Student: The target is a bacterial Halobacterial output domain-containing protein, or possibly one domain of it.

Target sequence: MEPKFEKDVKYRLTREVDACVVDGQNCVLQNDIDLNAETVLTFVEANEDGFVFSNEEGTNYRLHADDIDAVEEA

Starting antibody Fv, numbered sequentially along each chain: VH: QVQLVQSGAEVKKPGSSVKVSCKASGGNFRYLAISWVRQAPGQGLEWMGGIRPKYDEINYAQKFQGRVTITADESTSTAYMELSSLRSEDTAVYYCARLNRFYLVFDFWGQGTLVTVSS VL: DIVMTQSPDSLAVSLGERATINCKSSQSVFLSKVDVNFLAWYQQKPGQPPKLLIYWASNRASGVPDRFSGSGSGTDFTLTISSLQAEDVAVYYCQQSVSYPWTFGQGTKVEIK

The predicted pose of the binder on its target:
Amino acid sequence: MEPKFEKDVKYRLTREVDACVVDGQNCVLQNDIDLNAETVLTFVEANEDGFVFSNEEGTNYRLHADDIDAVEEA
Amino acid sequence: QVQLVQSGAEVKKPGSSVKVSCKASGGNFRYLAISWVRQAPGQGLEWMGGIRPKYDEINYAQKFQGRVTITADESTSTAYMELSSLRSEDTAVYYCARLNRFYLVFDFWGQGTLVTVSS
Amino acid sequence: DIVMTQSPDSLAVSLGERATINCKSSQSVFLSKVDVNFLAWYQQKPGQPPKLLIYWASNRASGVPDRFSGSGSGTDFTLTISSLQAEDVAVYYCQQSVSYPWTFGQGTKVEIK
């Protein structure tokens, strides 16, 4: 059984994925943003609006459920 | 809001092929995920496969592997499903459906295309 | 393949009464990494495509009346219509999206008694 994503833990993308940029209320600011393989992200939360990760600059990305298998602990 | 419009009904003979189109509007087609689901008369729903155009990523249900070809044309925002070596058991309504990739559910469906296979 | 089995195959319920539909999967539809059951419910009326009712086992899709609710986890799931209305006469399907090929239950026809 794979461990659950944990808040404030760093993860790494094993392949290119696409995501949405969202604000602090999880509202979509920008669709269809490509994130390169090896991008490091910090898990923020999972809720009914999806799976939210942040980069070092504080940008929040909402990842798609069909790409969660590309997200591994860094 | 995504809309899906399918090509019209077809009558085919056993052993032939059919190609059904599904034109998408109201979204960025390259980033959509489109699946094909069929329903024989009086029967349930059966997922056949799907495509993510951006990655040219195609998944087929094993049952249809070798007979079904799913493609997408970004220039016309149209997905296609071609089923070959048709049998009478392939008589069904064929739906295309948009996969909501956040929740992995089908939230927009085409109107359906009846394909009738008879001699 | 994950086999989805619904019960009953058909159900007759009086207007205003509760309808309960069960769905059992041959394998868990729970993905622990994201703590989600990838189980959906659809409604299909004659001559129409299916309509999404419930995602992630218990969340209502936009515009779905609150008399529809989903519950369950792992392998055992339930769709409940708390007060059946005339417009709820349809066939209902559960569907898993945790593992390819994605599969549907055989359907449950709901009728007015």

Tutor: The structures and binding effects discussed here come from computational predictions, not from measurements.

Student: The first mutant combines heavy R101N and F102L in CDR-H3. R101 forms salt bridges with the target's D18, D66 and D67, while F102 rests against its C20, R62, L63 and H64. Does the pair raise, lower or preserve binding?

Tutor: It lowers predicted binding sharply, leaving no reliable pose. Losing a positive charge and an aromatic ring could both matter, but their effects can't be separated here.

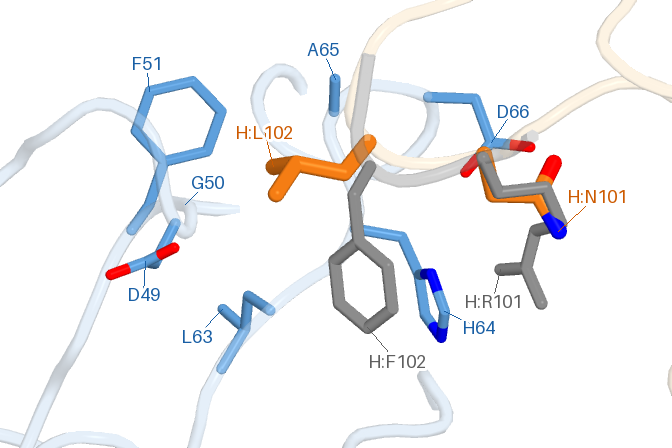
Heavy R101N and F102L are laid onto the earlier pose near target L63, H64, A65 and D66, with old side chains gray, new ones orange and target residues blue. Each close-up shows one of several predicted models, with close polar atoms joined by dashes; some don't hold up in repeat predictions, and the text doesn't count them.

Student: Heavy R52, in CDR-H2, also pairs with the target's D18, D66 and D67. True or false: with R52Y, the antibody no longer binds as well as the running best, still the starting design.

Tutor: True, it is predicted to bind far less well, and its placement becomes uncertain. A neutral tyrosine probably can't replace arginine's charge among these aspartates.

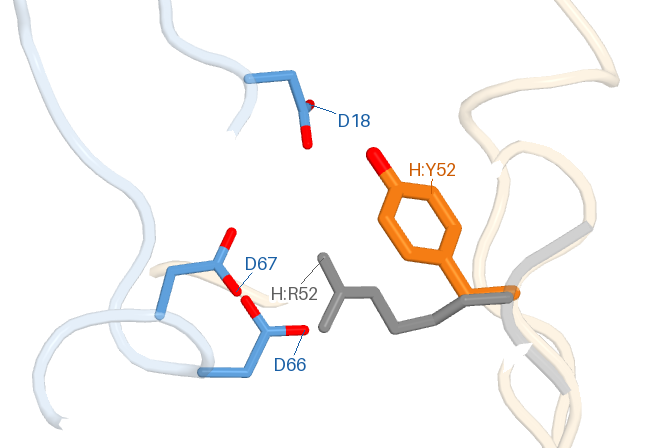
Heavy R52Y is laid onto the earlier pose beside target D18, D66 and D67.

Student: Heavy N28, in CDR-H1, only grazes the target's D32. Could N28Y weaken the interaction?

Tutor: Yes, the prediction is a much weaker one, with no dependable pose. So light a contact doesn't explain so large a loss, though the bulky ring may disturb the loop.

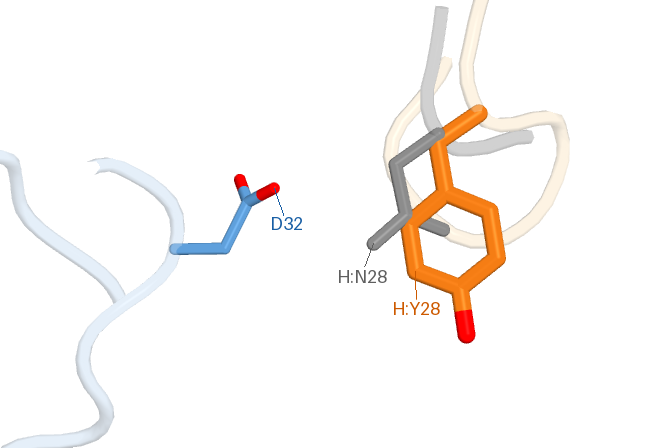
Heavy N28Y is shown with target D32.

Student: Back to heavy F102, against the target's C20, R62, L63 and H64. Does F102W alone raise, lower or preserve binding?

Tutor: It raises predicted binding, and this mutant becomes the running best. Tryptophan touches the same residues, and its broader ring may cover them more fully. Next door, heavy Y103 shifts its hydrogen bond from the backbone of target E48 to D49.

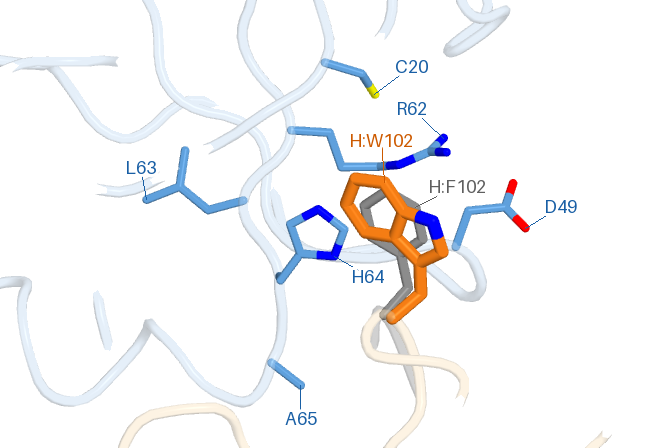
Heavy F102W is shown with target C20, D49, R62, L63 and H64.

Student: Heavy Y31, in CDR-H1, lies against the target's D18 and D32 and hydrogen-bonds to D34. True or false: with Y31R, the antibody binds less well than the running best.

Tutor: False; it is predicted to bind about as well, so Y31 stays. Arginine forms salt bridges with target D18 and D34 and still touches D32. However, heavy R52 loses its bridge to D18 and heavy N28 loses a hydrogen bond to D32, so gains and losses may cancel.

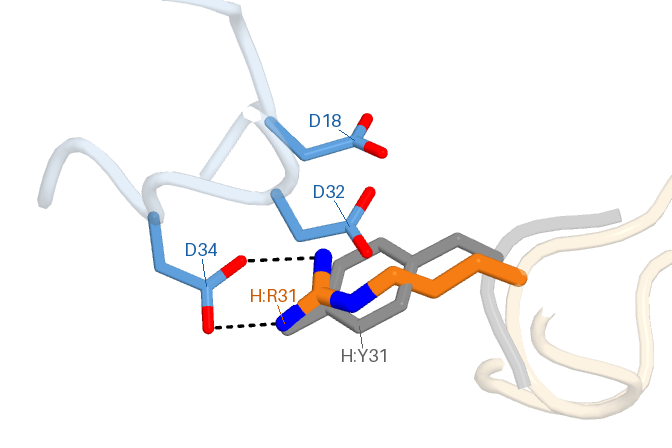
Heavy Y31R is shown with target D18, D32 and D34.

Student: The next mutant pairs heavy Y31D, facing those same aspartates, with heavy L104Y in CDR-H3, where leucine touches the target's A65 and D66. Could they weaken the interaction?

Tutor: Yes, they likely weaken it greatly, and no trustworthy pose emerges. The new aspartate could repel the target's acids, or the tyrosine could crowd its site. Neither can be blamed alone.

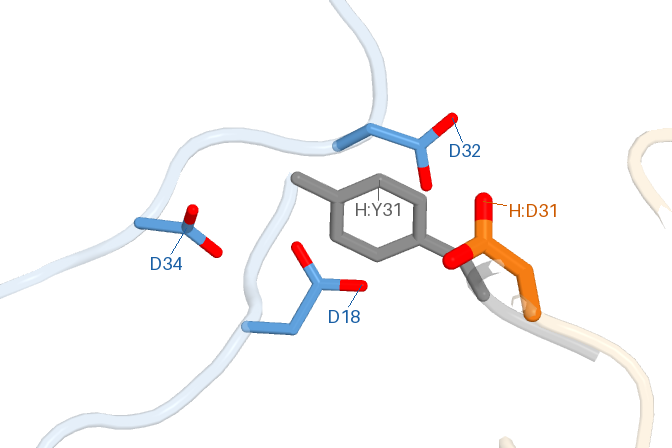
Heavy Y31D is shown with target D18, D32 and D34.

Student: Light S32, in CDR-L1, touches the target's M1 and hydrogen-bonds to the backbone of E2. Does S32R raise, lower or preserve binding?

Tutor: It roughly preserves predicted binding and isn't kept. Arginine still touches M1, but loses the hydrogen bond and gains no salt bridge. That bond therefore seems dispensable.

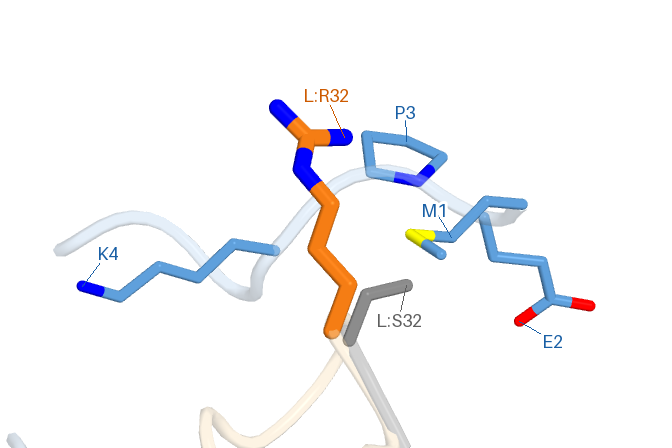
Light S32R is shown with target M1, E2, P3 and K4.

Student: Besides bridging to the target's D18, D66 and D67, heavy R101 lies against H64 and makes a backbone hydrogen bond with A65. True or false: with R101K, the antibody falls short of the running best.

Tutor: True, predicted binding is far poorer, with no settled pose. Lysine keeps the charge, so charge alone seems insufficient. Arginine's flat guanidinium group can hydrogen-bond in several directions, which probably suits this cluster of carboxylates.

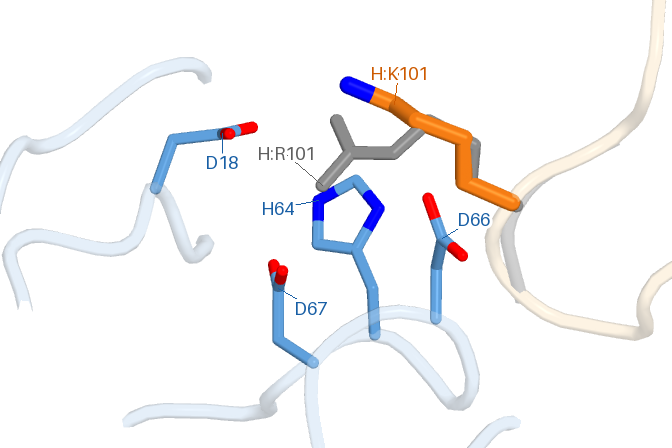
Heavy R101K is shown with target D18, H64, D66 and D67.

Student: Heavy L104 sits against the target's A65 and D66. Could L104K weaken the interaction?

Tutor: Unlikely; it is predicted to strengthen it, and joins W102 in the running best. Lysine touches the same residues without forming a salt bridge. Heavy R101 gains a backbone hydrogen bond with target D66, while light V36 and W56 lose contact with target F51 and E48, respectively. A small repositioning of the loop may be what helps.

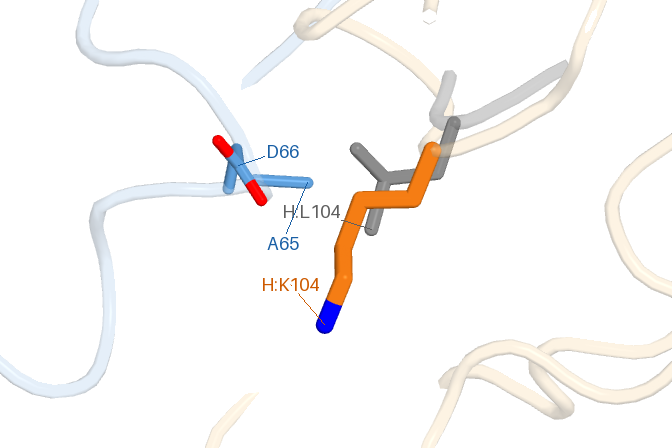
Heavy L104K is shown with target A65 and D66.

Student: Neither heavy D56, in CDR-H2, nor light N59, in CDR-L2, touches the target consistently. Do heavy D56G and light N59K together raise, lower or preserve binding?

Tutor: They raise predicted binding, and both enter the running best. Neither new residue makes a lasting contact, but heavy Y55 now hydrogen-bonds to target D18, including its backbone. Glycine may let its neighbor settle there, and both substitutions make the antibody more positive toward an acidic target. Their separate contributions are unknown.

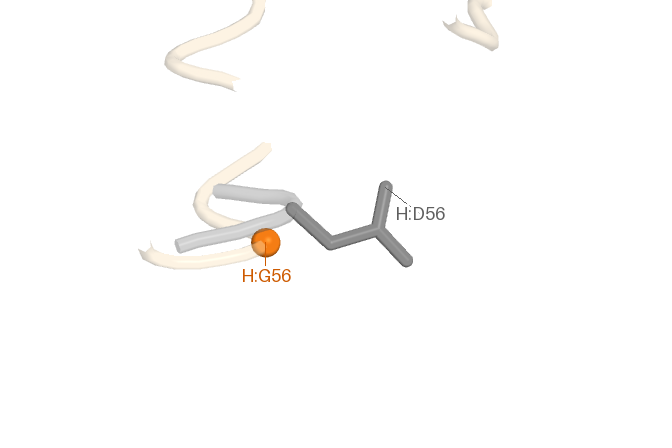
Heavy D56G is shown with no target residue close enough to be drawn.

Student: Heavy W102 covers the target's C20, R62, L63 and H64. True or false: with the reversion W102F, the antibody no longer matches the running best.

Tutor: True, it is expected to bind much less well. Phenylalanine keeps C20, R62 and H64 but trades L63 for D49, and heavy N28 loses its hydrogen bond to target D32. Both directions of this swap favor tryptophan, suggesting that the larger ring fits better.

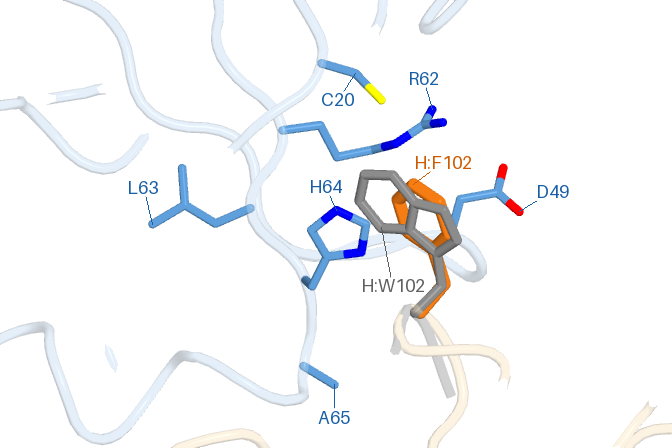
Heavy W102F is shown with target C20, D49, R62, L63 and H64.

Student: Light K33, in CDR-L1, lies against the target's E2 and F5, pairs backbone to backbone with F5, and hydrogen-bonds to the backbones of I68 and V71. Could K33Y weaken the interaction?

Tutor: Yes, severely, according to the prediction, which can't place the antibody reliably. Lysine's slender chain probably delivers its amino group to backbone oxygens in a way a rigid ring can't.

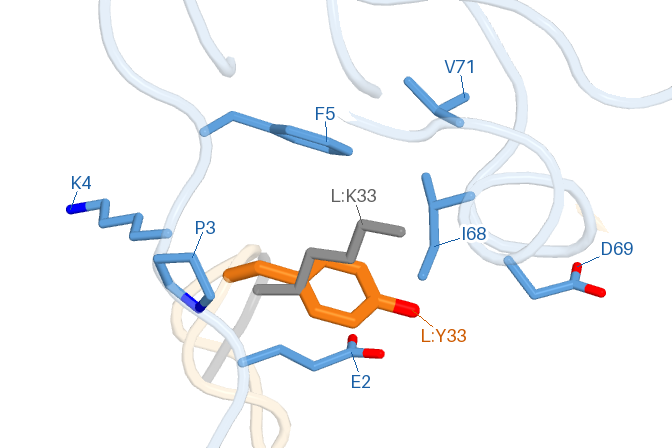
Light K33Y is laid onto the earlier pose near target E2, F5, I68 and V71.

Student: Heavy Y31 now rests on the target's D18, D32 and D34, still hydrogen-bonding to D34. Does Y31K raise, lower or preserve binding?

Tutor: It lowers predicted binding greatly. Lysine does form salt bridges with D18 and D34, but heavy K54 loses its bridge to target E16, and heavy Y103 no longer packs against target D49. Arginine was tolerated in an earlier background, so this site may prefer a broad, flat group, with positive charge alone not enough.

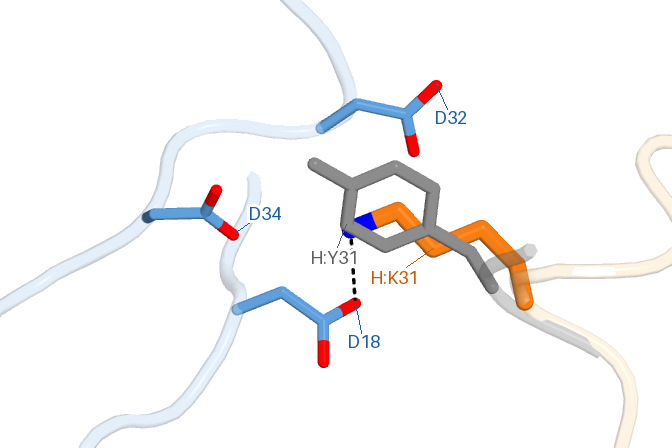
Heavy Y31K is shown with target D18, D32 and D34.

Student: Now take light K33N with light V34F. K33 holds the backbones of target F5, I68 and V71, and V34 nestles against F5, F51 and I68. True or false: this mutant binds less well than the running best.

Tutor: True, far less well in the prediction, and its pose is unresolved. Asparagine may be too short to reach lysine's partners, and phenylalanine too large for valine's hydrophobic niche. Either or both could be responsible.

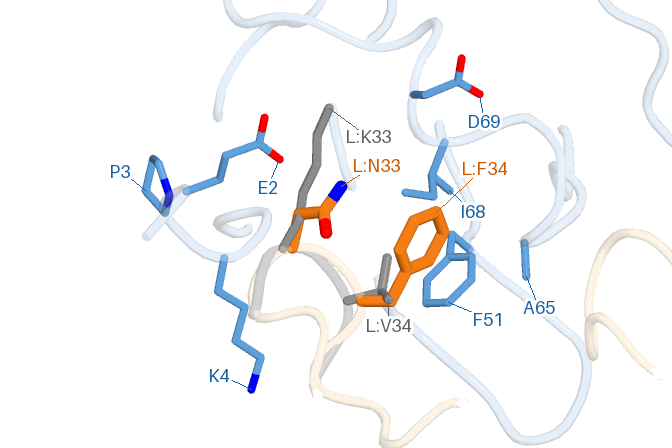
Light K33N and V34F are laid onto the earlier pose near target E2, F51, I68 and D69.

Student: Heavy K104 touches the target's A65 and D66. Could K104V weaken the interaction?

Tutor: Unlikely; predicted binding should stay similar, and K104 is retained. Valine touches the same residues, which argues against charge as the main reason lysine improved on leucine. Shape may matter more, though the contacts don't settle it.

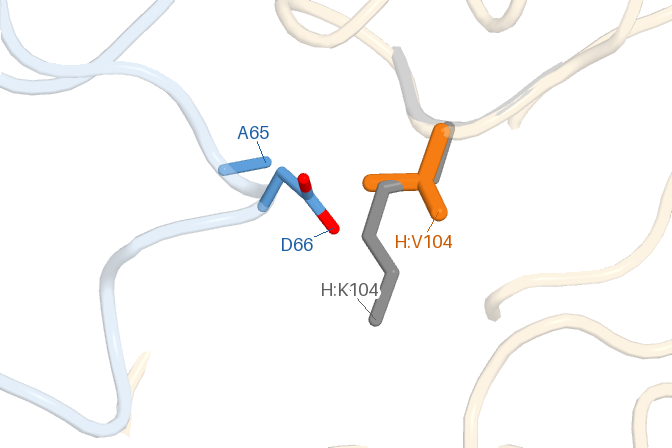
Heavy K104V is shown with target A65 and D66.

Student: Heavy R52 now bridges to the target's D66 and D67, but also sits near its positively charged R15. Does R52E raise, lower or preserve binding?

Tutor: It lowers predicted binding by a wide margin. The salt bridges vanish, glutamate ends up near the like-charged D66, and heavy Y31 stops packing against target D34. As with tyrosine here, losing the attraction to the aspartates seems to outweigh any relief near R15.

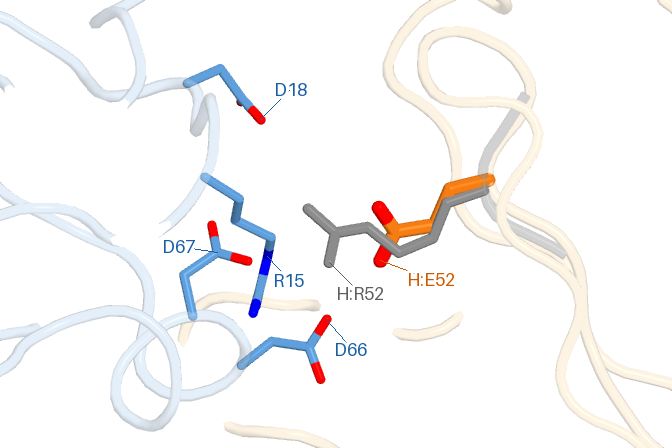
Heavy R52E is shown with target R15, D18, D66 and D67.

Student: Heavy R101 still bridges to the target's D18, D66 and D67, and hydrogen-bonds to H64 and the backbones of A65 and D66. True or false: with R101H, the antibody binds less well than the running best.

Tutor: True, predicted binding drops steeply, and no convincing pose remains. Histidine is shorter and mostly neutral. Together with the lysine mutant, this suggests the site needs arginine's reach, charge and geometry combined.

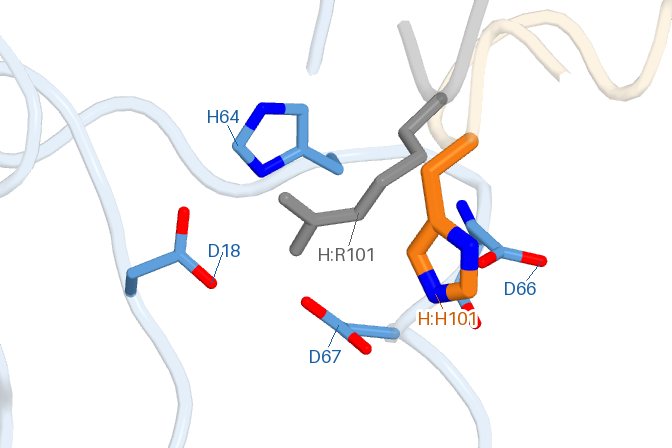
Heavy R101H is laid onto the earlier pose near target D18, H64, D66 and D67.

Student: Heavy Y103 lies against the target's D49 and hydrogen-bonds to it. Could Y103R weaken the interaction?

Tutor: Yes, it likely weakens it, though not drastically, so Y103 stays. Arginine forms a salt bridge with D49 and a hydrogen bond to the E48 backbone, and light W56 regains contact with E48. But the packing on D49 goes, as does a hydrogen bond from heavy Y55 to target D18. The new bridge apparently doesn't repay those losses.

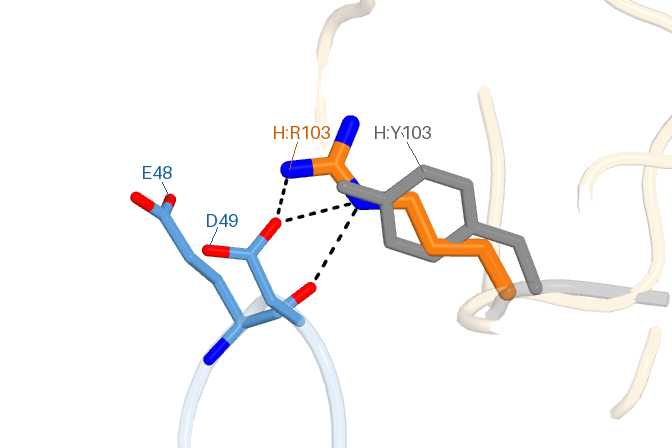
Heavy Y103R is shown with target E48 and D49.

Student: Which design comes out best overall?

Tutor: The one carrying heavy D56G, F102W and L104K with light N59K. It is predicted to bind far better than the starting design, and its modelled interface is well defined.

Its sequence: VH: QVQLVQSGAEVKKPGSSVKVSCKASGGNFRYLAISWVRQAPGQGLEWMGGIRPKYGEINYAQKFQGRVTITADESTSTAYMELSSLRSEDTAVYYCARLNRWYKVFDFWGQGTLVTVSS VL: DIVMTQSPDSLAVSLGERATINCKSSQSVFLSKVDVNFLAWYQQKPGQPPKLLIYWASKRASGVPDRFSGSGSGTDFTLTISSLQAEDVAVYYCQQSVSYPWTFGQGTKVEIK

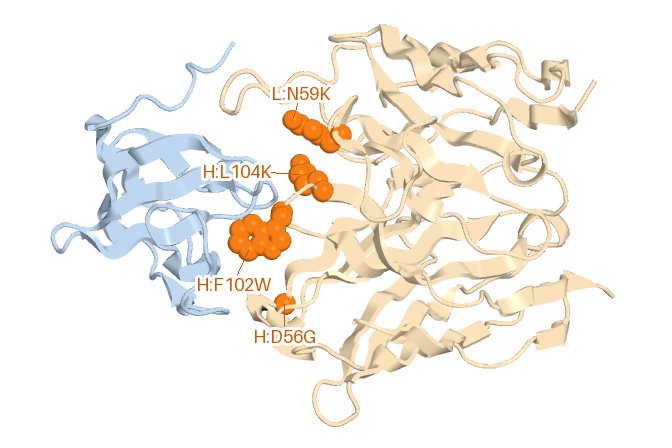
The whole final complex shows the target in pale blue and the antibody in pale orange, with side chains that differ from the start as orange spheres.

Student: What does this target want from a binder?

Tutor: The predictions favor arginine at heavy 101, facing target D18, D66 and D67, and a positive partner for D66 and D67 at heavy 52, where arginine serves. They favor tryptophan at heavy 102, across target C20 and R62 to H64, and tyrosines at heavy 31 and 103, where packing combines with hydrogen bonding to aspartates. On the light chain, they favor K33 reaching the target's backbone. Beside it, light V34 fills the hydrophobic patch of target F5, F51 and I68, though it is never varied alone.

There is more freedom at light 32, which takes serine or arginine, and heavy 104, which takes lysine or valine. Heavy G56 and light K59 are favored as a pair, despite making no steady contact.

The predictions argue against an acid at heavy 52, a smaller ring at heavy 102, and tyrosine at heavy 28 or light 33. They also caution against adding positive charge merely because the target is acidic: a new salt bridge can cost contacts elsewhere, and lysine is no automatic substitute for arginine.